Side-chain replacements in a minibinder against a Microviridae nonstructural protein

The target is a nonstructural protein from unclassified Microviridae, or possibly one domain of it.

Target sequence: MKLDMYAVQDAAVGAYNRPMFFRSRAEAVRSFSDACRSPEAGFSAHAVDYSFWCVGWFDDSTGVVSAIDPERVCGAKDFVLPEIVPSK

Starting minibinder sequence: SEEARRAIRELLELIRSIQDDLEGAERRARELARLMPSFSPEEREHFERLYSMLRSLARMRRAR

Backbone model:
């Protein structure tokens, strides 16, 4: 079975966090979106600086790690609701 | 606009729930996408990024 590996990049630092493992991208995106909404995760103060990347997978039947060139999945700002704007 | 904000909010919830009901999320997302011509350019771009993400998630789910 493949466990997808994802990491959050802080563009201000240029570094990725420790990879997180998920069974699907949908689970990964849900987890990232929850973190973006939580003050305890620390993302809300710098939402524009964070992005979510797939960095590879781990095959738990073989123990093999497969890396990719990081693929950008989404940004934290994608999960910030827009301000209500008067109709144009 | 309030319409765009509601559409984006609902699309975010569909993304969060897609693993529970893939077909329902896709159907509803397509309905919401019909509203995009009424959105401002910034609202449309934001919605399009989320819509593309939802479709990618559905495609990957089916491949597994």
């Amino acid at each position: 079975m493949k466990l997808d590996m994802y990491a959050v990049q802080d563009a201000a630092v240029g570094a990725y966090n420790r990879p997180m493992f998920f069974r699907s991208r949908a689970e990964a995106v849900r987890s990232f979106s929850d973190a973006c909404r939580s003050p305890e995760a620390g993302f809300s103060a710098h939402a524009v600086d964070y992005s979510f990347w797939c960095v590879g997978w781990f095959d738990d039947s073989t123990g093999v790690v497969s890396a990719i060139d990081p693929e950008r999945v989404c940004g934290a700002k994608d999960f910030v609701l827009p301000e209500i704007v008067p109709s144009k | 606009s309030e319409e765009a904000r509601r559409a984006i909010r609902e699309l975010l919830e569909l993304i969060r729930s897609i693993q529970d009901d893939l077909e329902g999320a896709e159907r509803r997302a397509r309905e919401l996408a019909r509203l995009m011509p009424s959105f401002s350019p910034e609202e449309r771009e934001h919605f399009e990024r989320l819509y593309s993400m939802l479709r990618s998630l559905a495609r990957m789910r089916r491949a597994r």

All structures and binding changes described here are computational predictions, not measurements.

Leu12→Phe is predicted to leave binding essentially unchanged. Leu12, on the binder's first helix, rests against target Phe79. The larger ring also reaches target Ser33 and Arg37, and binder Glu13 gains a salt bridge to that arginine, but binder Arg5 loses its hydrogen bond to the backbone of target Pro82. Gains and losses may cancel, and the starting design remains the incumbent, the best so far and the parent of the next mutant.

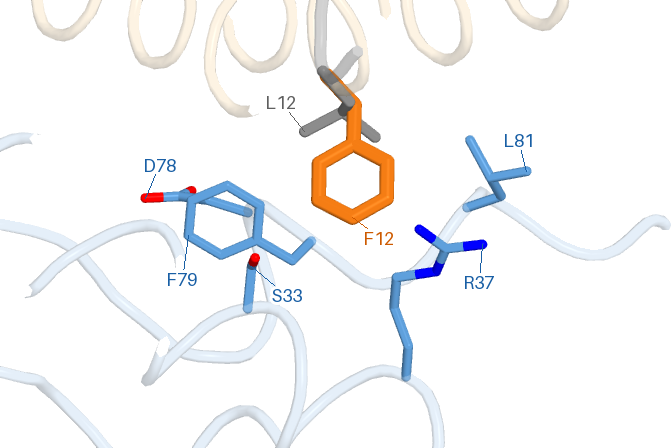
Leu12→Phe is shown with the old side chain in gray, the new one in orange, and target residues including Ser33, Arg37 and Phe79 in blue. The close-ups each come from a single predicted structure, whose polar contacts are dashed; only those that persist from model to model count as bonds in the text.

Arg5→Glu is expected to leave binding about as it is. Near the start of the first helix, glutamate still touches target Pro82 but gives up arginine's hydrogen bond to its backbone, while binder Glu13 again pairs with target Arg37. That hydrogen bond appears dispensable, but the incumbent stays.

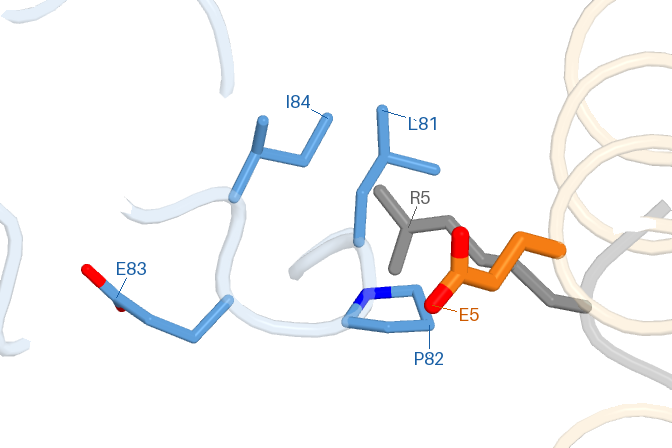
Arg5→Glu is shown beside target Leu81, Pro82, Glu83 and Ile84.

With Arg16→Tyr, the prediction is a mutant that binds far worse. Arg16, on the first helix, forms a hydrogen bond with target Ser33 and a salt bridge with target Asp34. The mutant cannot be placed reliably on the target, so its contacts are unknown, but losing the charge pair is a plausible cause. Arginine is retained.

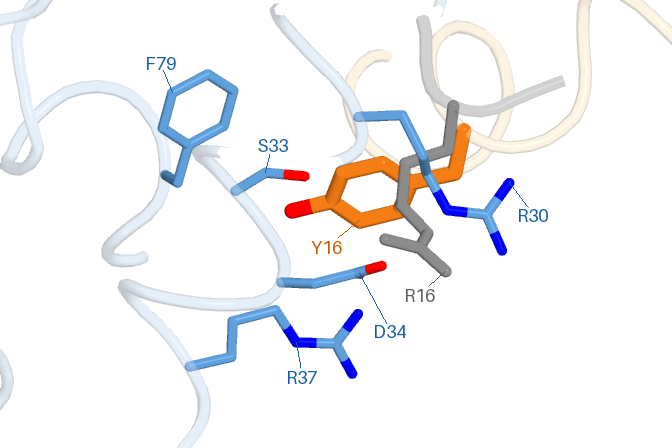
Arg16→Tyr is shown with target Arg30, Ser33, Asp34 and Arg37.

Leu12→Ile strengthens predicted binding. Isoleucine lies against target Phe79 as leucine does, while binder Glu13 gains its salt bridge to target Arg37 and binder Arg16 adds a hydrogen bond to the backbone of target Arg30. Branching closer to the backbone may seat the helix better, since the Glu13 bridge brings no net gain in the earlier mutants. This mutant becomes the incumbent.

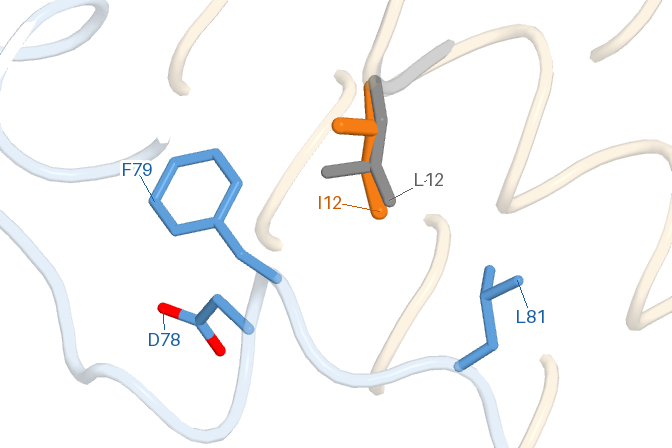
Leu12→Ile is shown with target Asp78, Phe79 and Leu81.

Leu57→Tyr is expected to weaken binding sharply. On the third helix, leucine nestles against target Arg25 and Ala26, whereas tyrosine keeps only the Ala26 contact. The long, rigid side chain probably fits poorly against this target helix, and it is not kept.

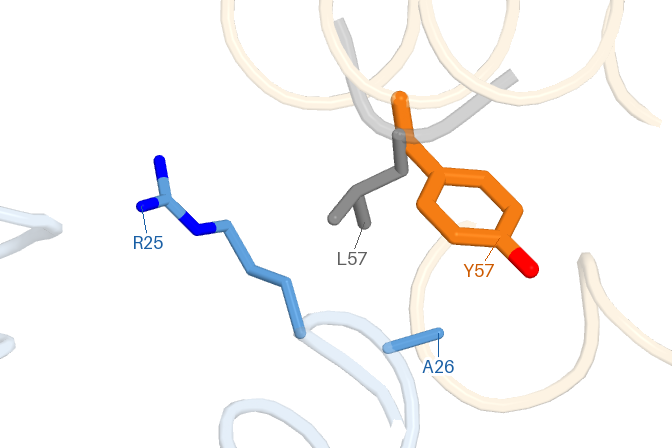
Leu57→Tyr is shown with target Arg25 and Ala26.

For Arg61→Glu, the computed verdict is better binding. Arginine at this third-helix position has no lasting contact with the target, but glutamate hydrogen-bonds to target Ser24 and touches target Ala26. A negative charge may also suit a patch flanked by target Arg23 and Arg25. The incumbent now carries Leu12→Ile/Arg61→Glu.

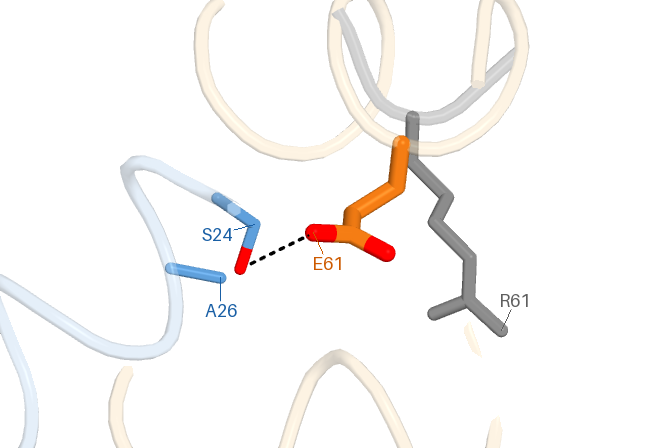
Arg61→Glu is shown with target Ser24 and Ala26.

Arg16→Tyr, made on this new incumbent, greatly weakens modelled binding. Tyrosine lies against target Arg30 and Asp34 and hydrogen-bonds to the latter, but the salt bridge and the contacts with target Ser33 are gone. A neutral hydrogen bond seems a poor substitute for the charge pair, so binder Arg16 stays.

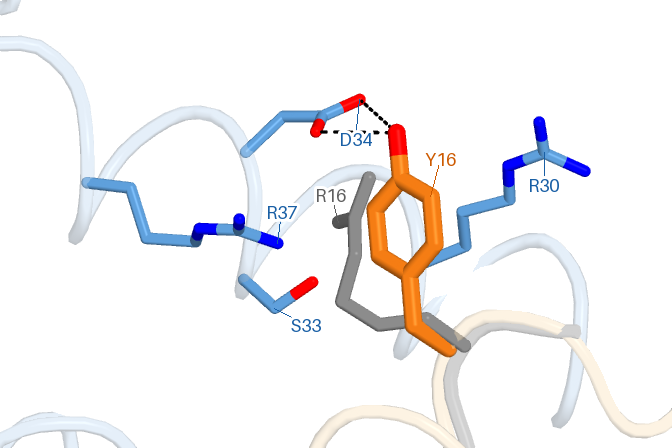
Arg16→Tyr is shown among target Arg30, Ser33, Asp34 and Arg37.

Ile12→His is expected to weaken binding. Histidine keeps the contact with target Phe79, adds one with target Leu81 and hydrogen-bonds to the backbone of target Asp78. Extra contacts need not help: partly burying a polar ring among hydrophobic residues may cost more than they return. Isoleucine is retained.

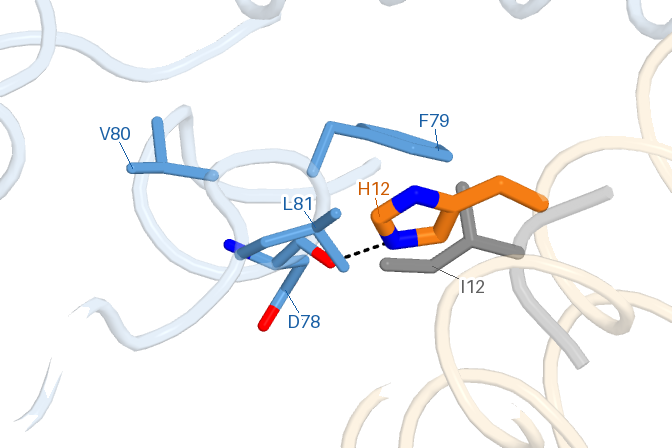
Ile12→His is shown with target Asp78, Phe79 and Leu81.

With Arg9→Val, predicted binding comes out about the same. Both side chains lean on target Leu81 from the first helix, which suggests that this contact depends on arginine's carbon chain rather than its charge. The incumbent is unchanged.

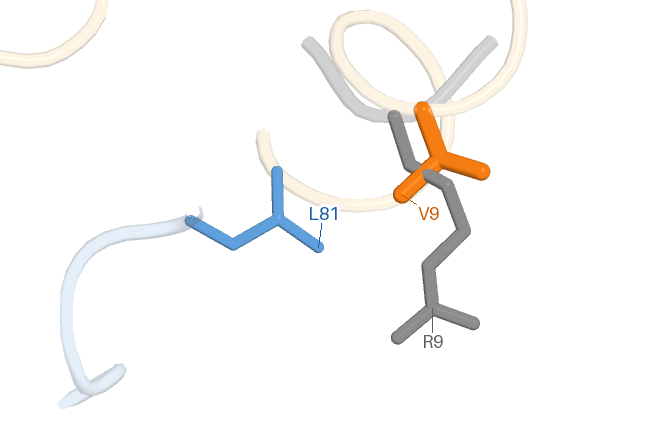
Arg9→Val is shown beside target Leu81.

Ile18→Asn severely weakens predicted binding. Isoleucine, on the first helix, only grazes target Ala26, and asparagine makes no persistent contact. The effects spread, however. Binder Gln19 and Glu61 both lose hydrogen bonds to target Ser24, Glu61 leaves target Ala26, and Gln19 now touches target Arg30. A hydrophobic residue here may support the binder's own fold and so position these side chains. The replacement is dropped.

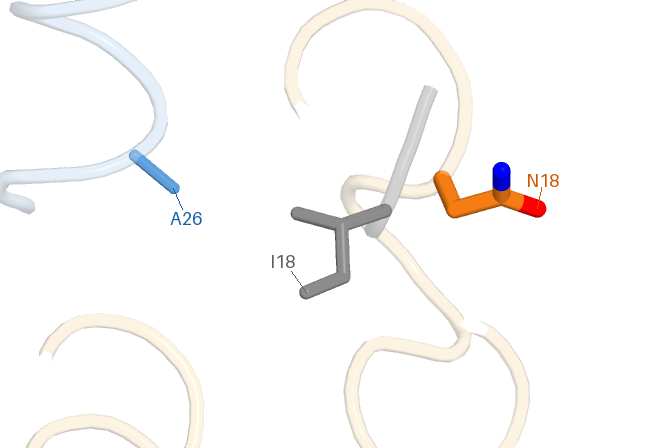
Ile18→Asn is shown beside target Ala26.

Glu61→Ala is expected to weaken binding greatly. Alanine cannot make glutamate's hydrogen bond to target Ser24, and no dependable bound arrangement emerges. The lost bond is unlikely to be the whole explanation, because earlier designs with Arg61 dock without it. Glutamate stays.

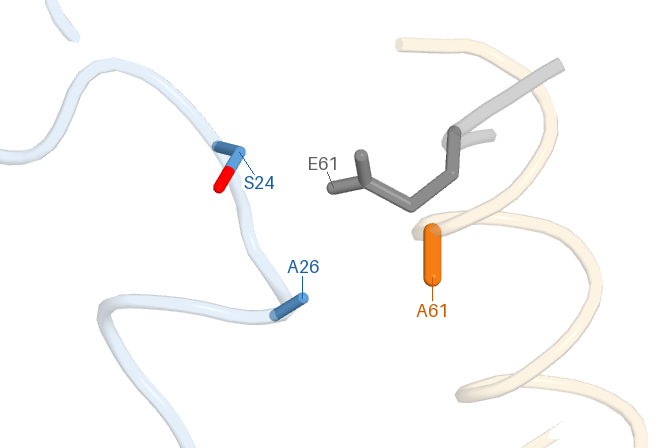
Glu61→Ala is overlaid on the earlier design's pose, with target Ser24 and Ala26.

For Leu50→Tyr, the forecast is much poorer binding. Leu50 sits on the third helix against target Asp78, and with tyrosine the binder's placement becomes uncertain. Crowding by the larger ring is a reasonable guess, though there are no new contacts to confirm it. The incumbent keeps leucine.

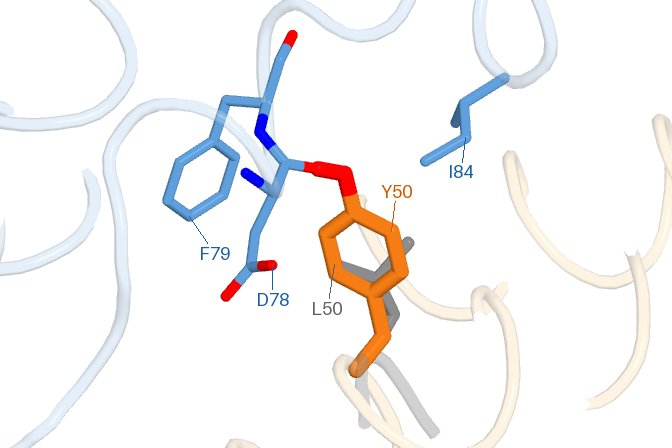
Leu50→Tyr is shown with target Asp78, Phe79 and Ile84.

Ile18→Leu leaves computed binding roughly unchanged. Leucine brushes target Ala26 just as isoleucine does, and binder Arg5 picks up a contact with target Pro82. Set beside the asparagine mutant, this suggests that hydrophobic character matters more here than exact shape. The replacement is not carried forward.

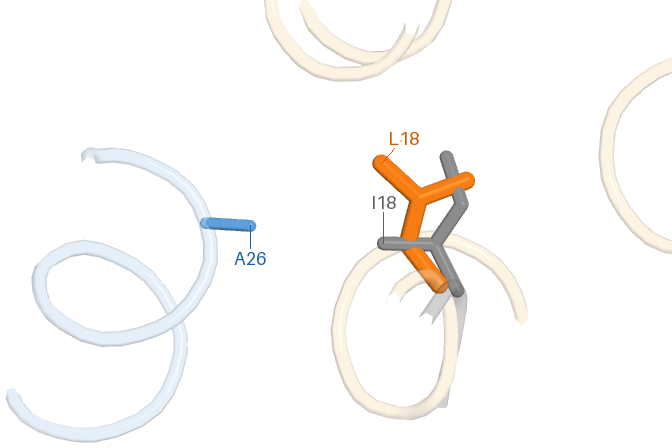
Ile18→Leu is shown beside target Ala26.

Met60→Val is expected to reduce binding. Methionine extends from the third helix to target Arg25, which the shorter valine apparently cannot reach. Binder Glu61 also loses its hydrogen bond to target Ser24, and a new contact between binder Arg5 and target Pro82 does not make up the difference. Methionine stays.

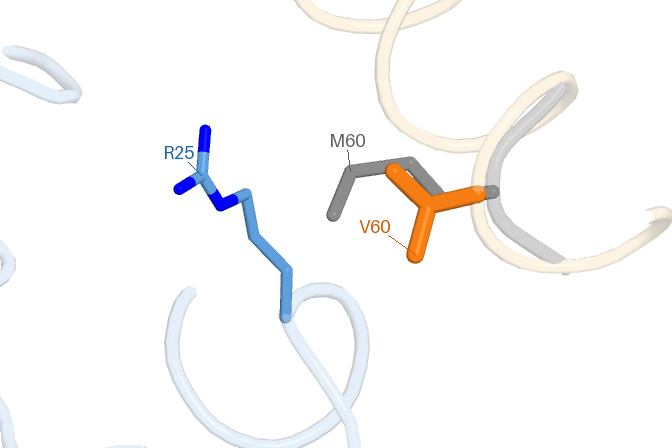
Met60→Val is shown beside target Arg25.

With Leu57→Tyr, now in the presence of binder Glu61, predicted binding is again far worse. This time the ring meets target Arg25 and Val29, and binder Met53 gains a contact with target Asp78, but binder positions 57 and 61 both lose touch with target Ala26. The ring may displace this end of the helix, and the incumbent stands.

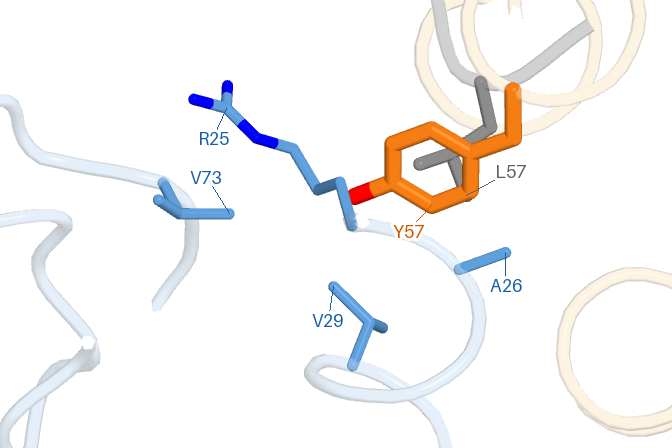
Leu57→Tyr is shown with target Arg25, Ala26, Val29 and Val73.

Leu57→Ser greatly weakens modelled binding. Serine only skims target Arg25, Ala26 and Val29. Binder Ser56 gains a hydrogen bond to target Arg25 and binder Arg64 meets target Arg23, yet these apparently cannot replace leucine's hydrophobic packing. Leucine is retained.

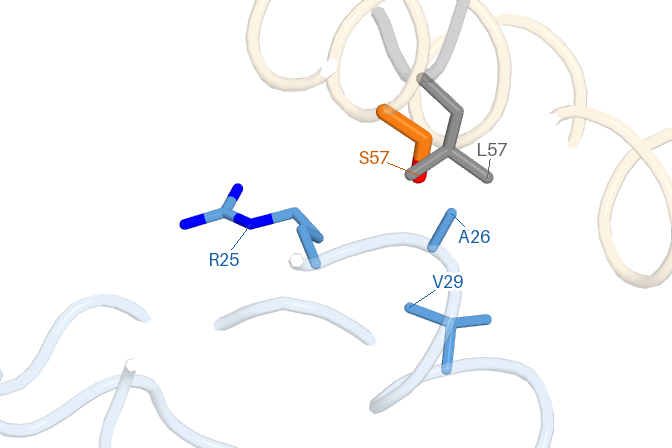
Leu57→Ser is shown with target Arg25, Ala26 and Val29.

Ser1→Gly is expected to improve binding. Neither residue, at the binder's N-terminus, holds a stable contact with the target, so the contacts do not explain the gain. Gly1 joins Ile12 and Glu61 in the incumbent.

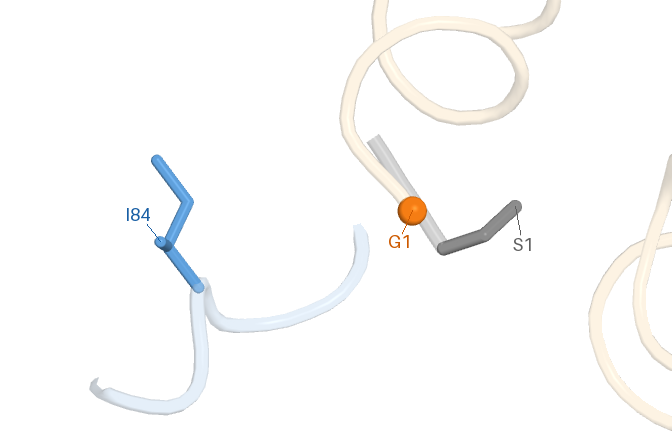
Ser1→Gly is shown with target Ile84.

For Ile12→Lys, the computed result is far weaker binding. Isoleucine sits against target Phe79, whereas the lysine mutant has no trustworthy position on the target. Together with the histidine result, this points to a site that prefers nonpolar side chains. Isoleucine stays.

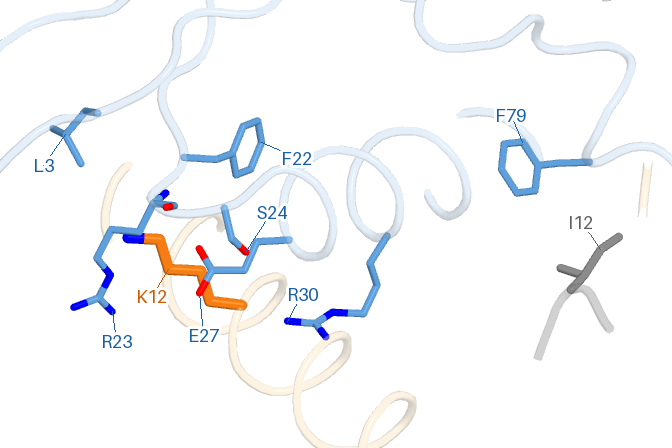
Ile12→Lys is overlaid on the earlier design's pose, with target residues including Phe22, Glu27, Arg30 and Phe79.

Leu57→Phe sharply weakens predicted binding. Phenylalanine keeps leucine's contacts with target Arg25 and Ala26 and adds target Val29, but binder Glu61 loses its hold on target Ser24 and Ala26, and binder Arg16 no longer presses against target Ser33. Since phenylalanine has no hydroxyl, the ring's bulk is probably the trouble with tyrosine too. The replacement is discarded.

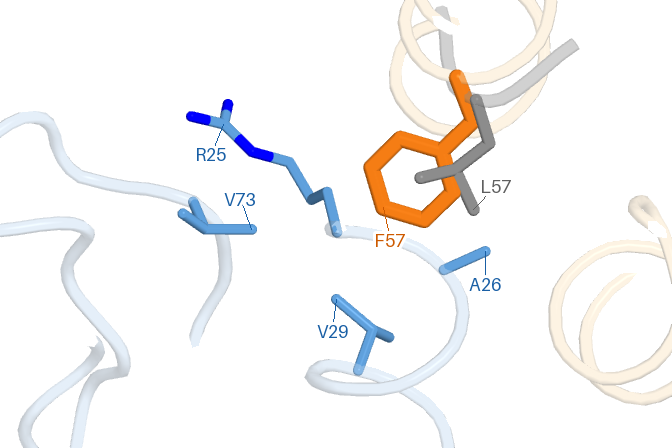
Leu57→Phe is shown with target Arg25, Ala26, Val29 and Val73.

The best design overall is Ser1→Gly/Leu12→Ile/Arg61→Glu. It is predicted to bind far better than the starting design, and its interface is modelled with confidence.

Final sequence: GEEARRAIRELIELIRSIQDDLEGAERRARELARLMPSFSPEEREHFERLYSMLRSLARMERAR

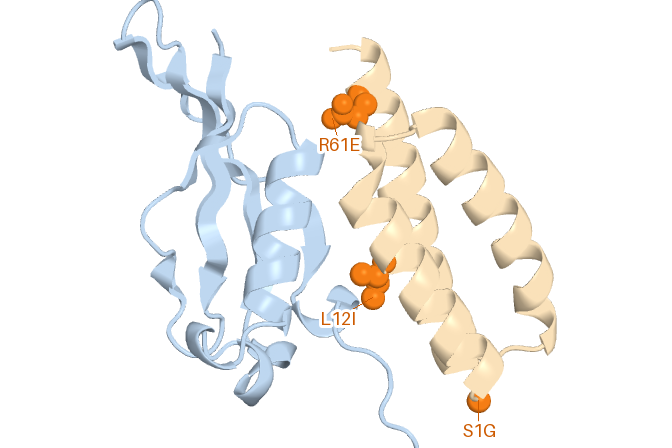
The final complex is shown with the target in pale blue, the binder in pale orange and the side chains that differ from the start as orange spheres.

Against this target, the predictions favor a binder whose first and third helices combine closely fitted hydrophobic side chains with well-placed charges. On the first helix, they favor a nonpolar residue at position 12 against target Phe79, with isoleucine the best of those tried, and arginine at 16 to engage target Ser33 and Asp34. Position 18 does well with isoleucine or leucine, while positions 5 and 9 tolerate the replacements tried.

On the third helix, they favor leucine at 50 against target Asp78, leucine at 57 against target Arg25 and Ala26, methionine at 60 to reach target Arg25, and glutamate at 61 to hydrogen-bond with target Ser24. Binder His46 and Arg49 also engage target Asp78, and binder Met53 covers target Cys74 and Phe79, though no mutant tests them. Glycine is preferred at binder position 1 for no evident reason. The changes to avoid in the binder, by these predictions, are polar or charged residues at 12 and 18, tyrosine at 16 or 50, aromatic rings or serine at 57, and shorter side chains at 60 and 61.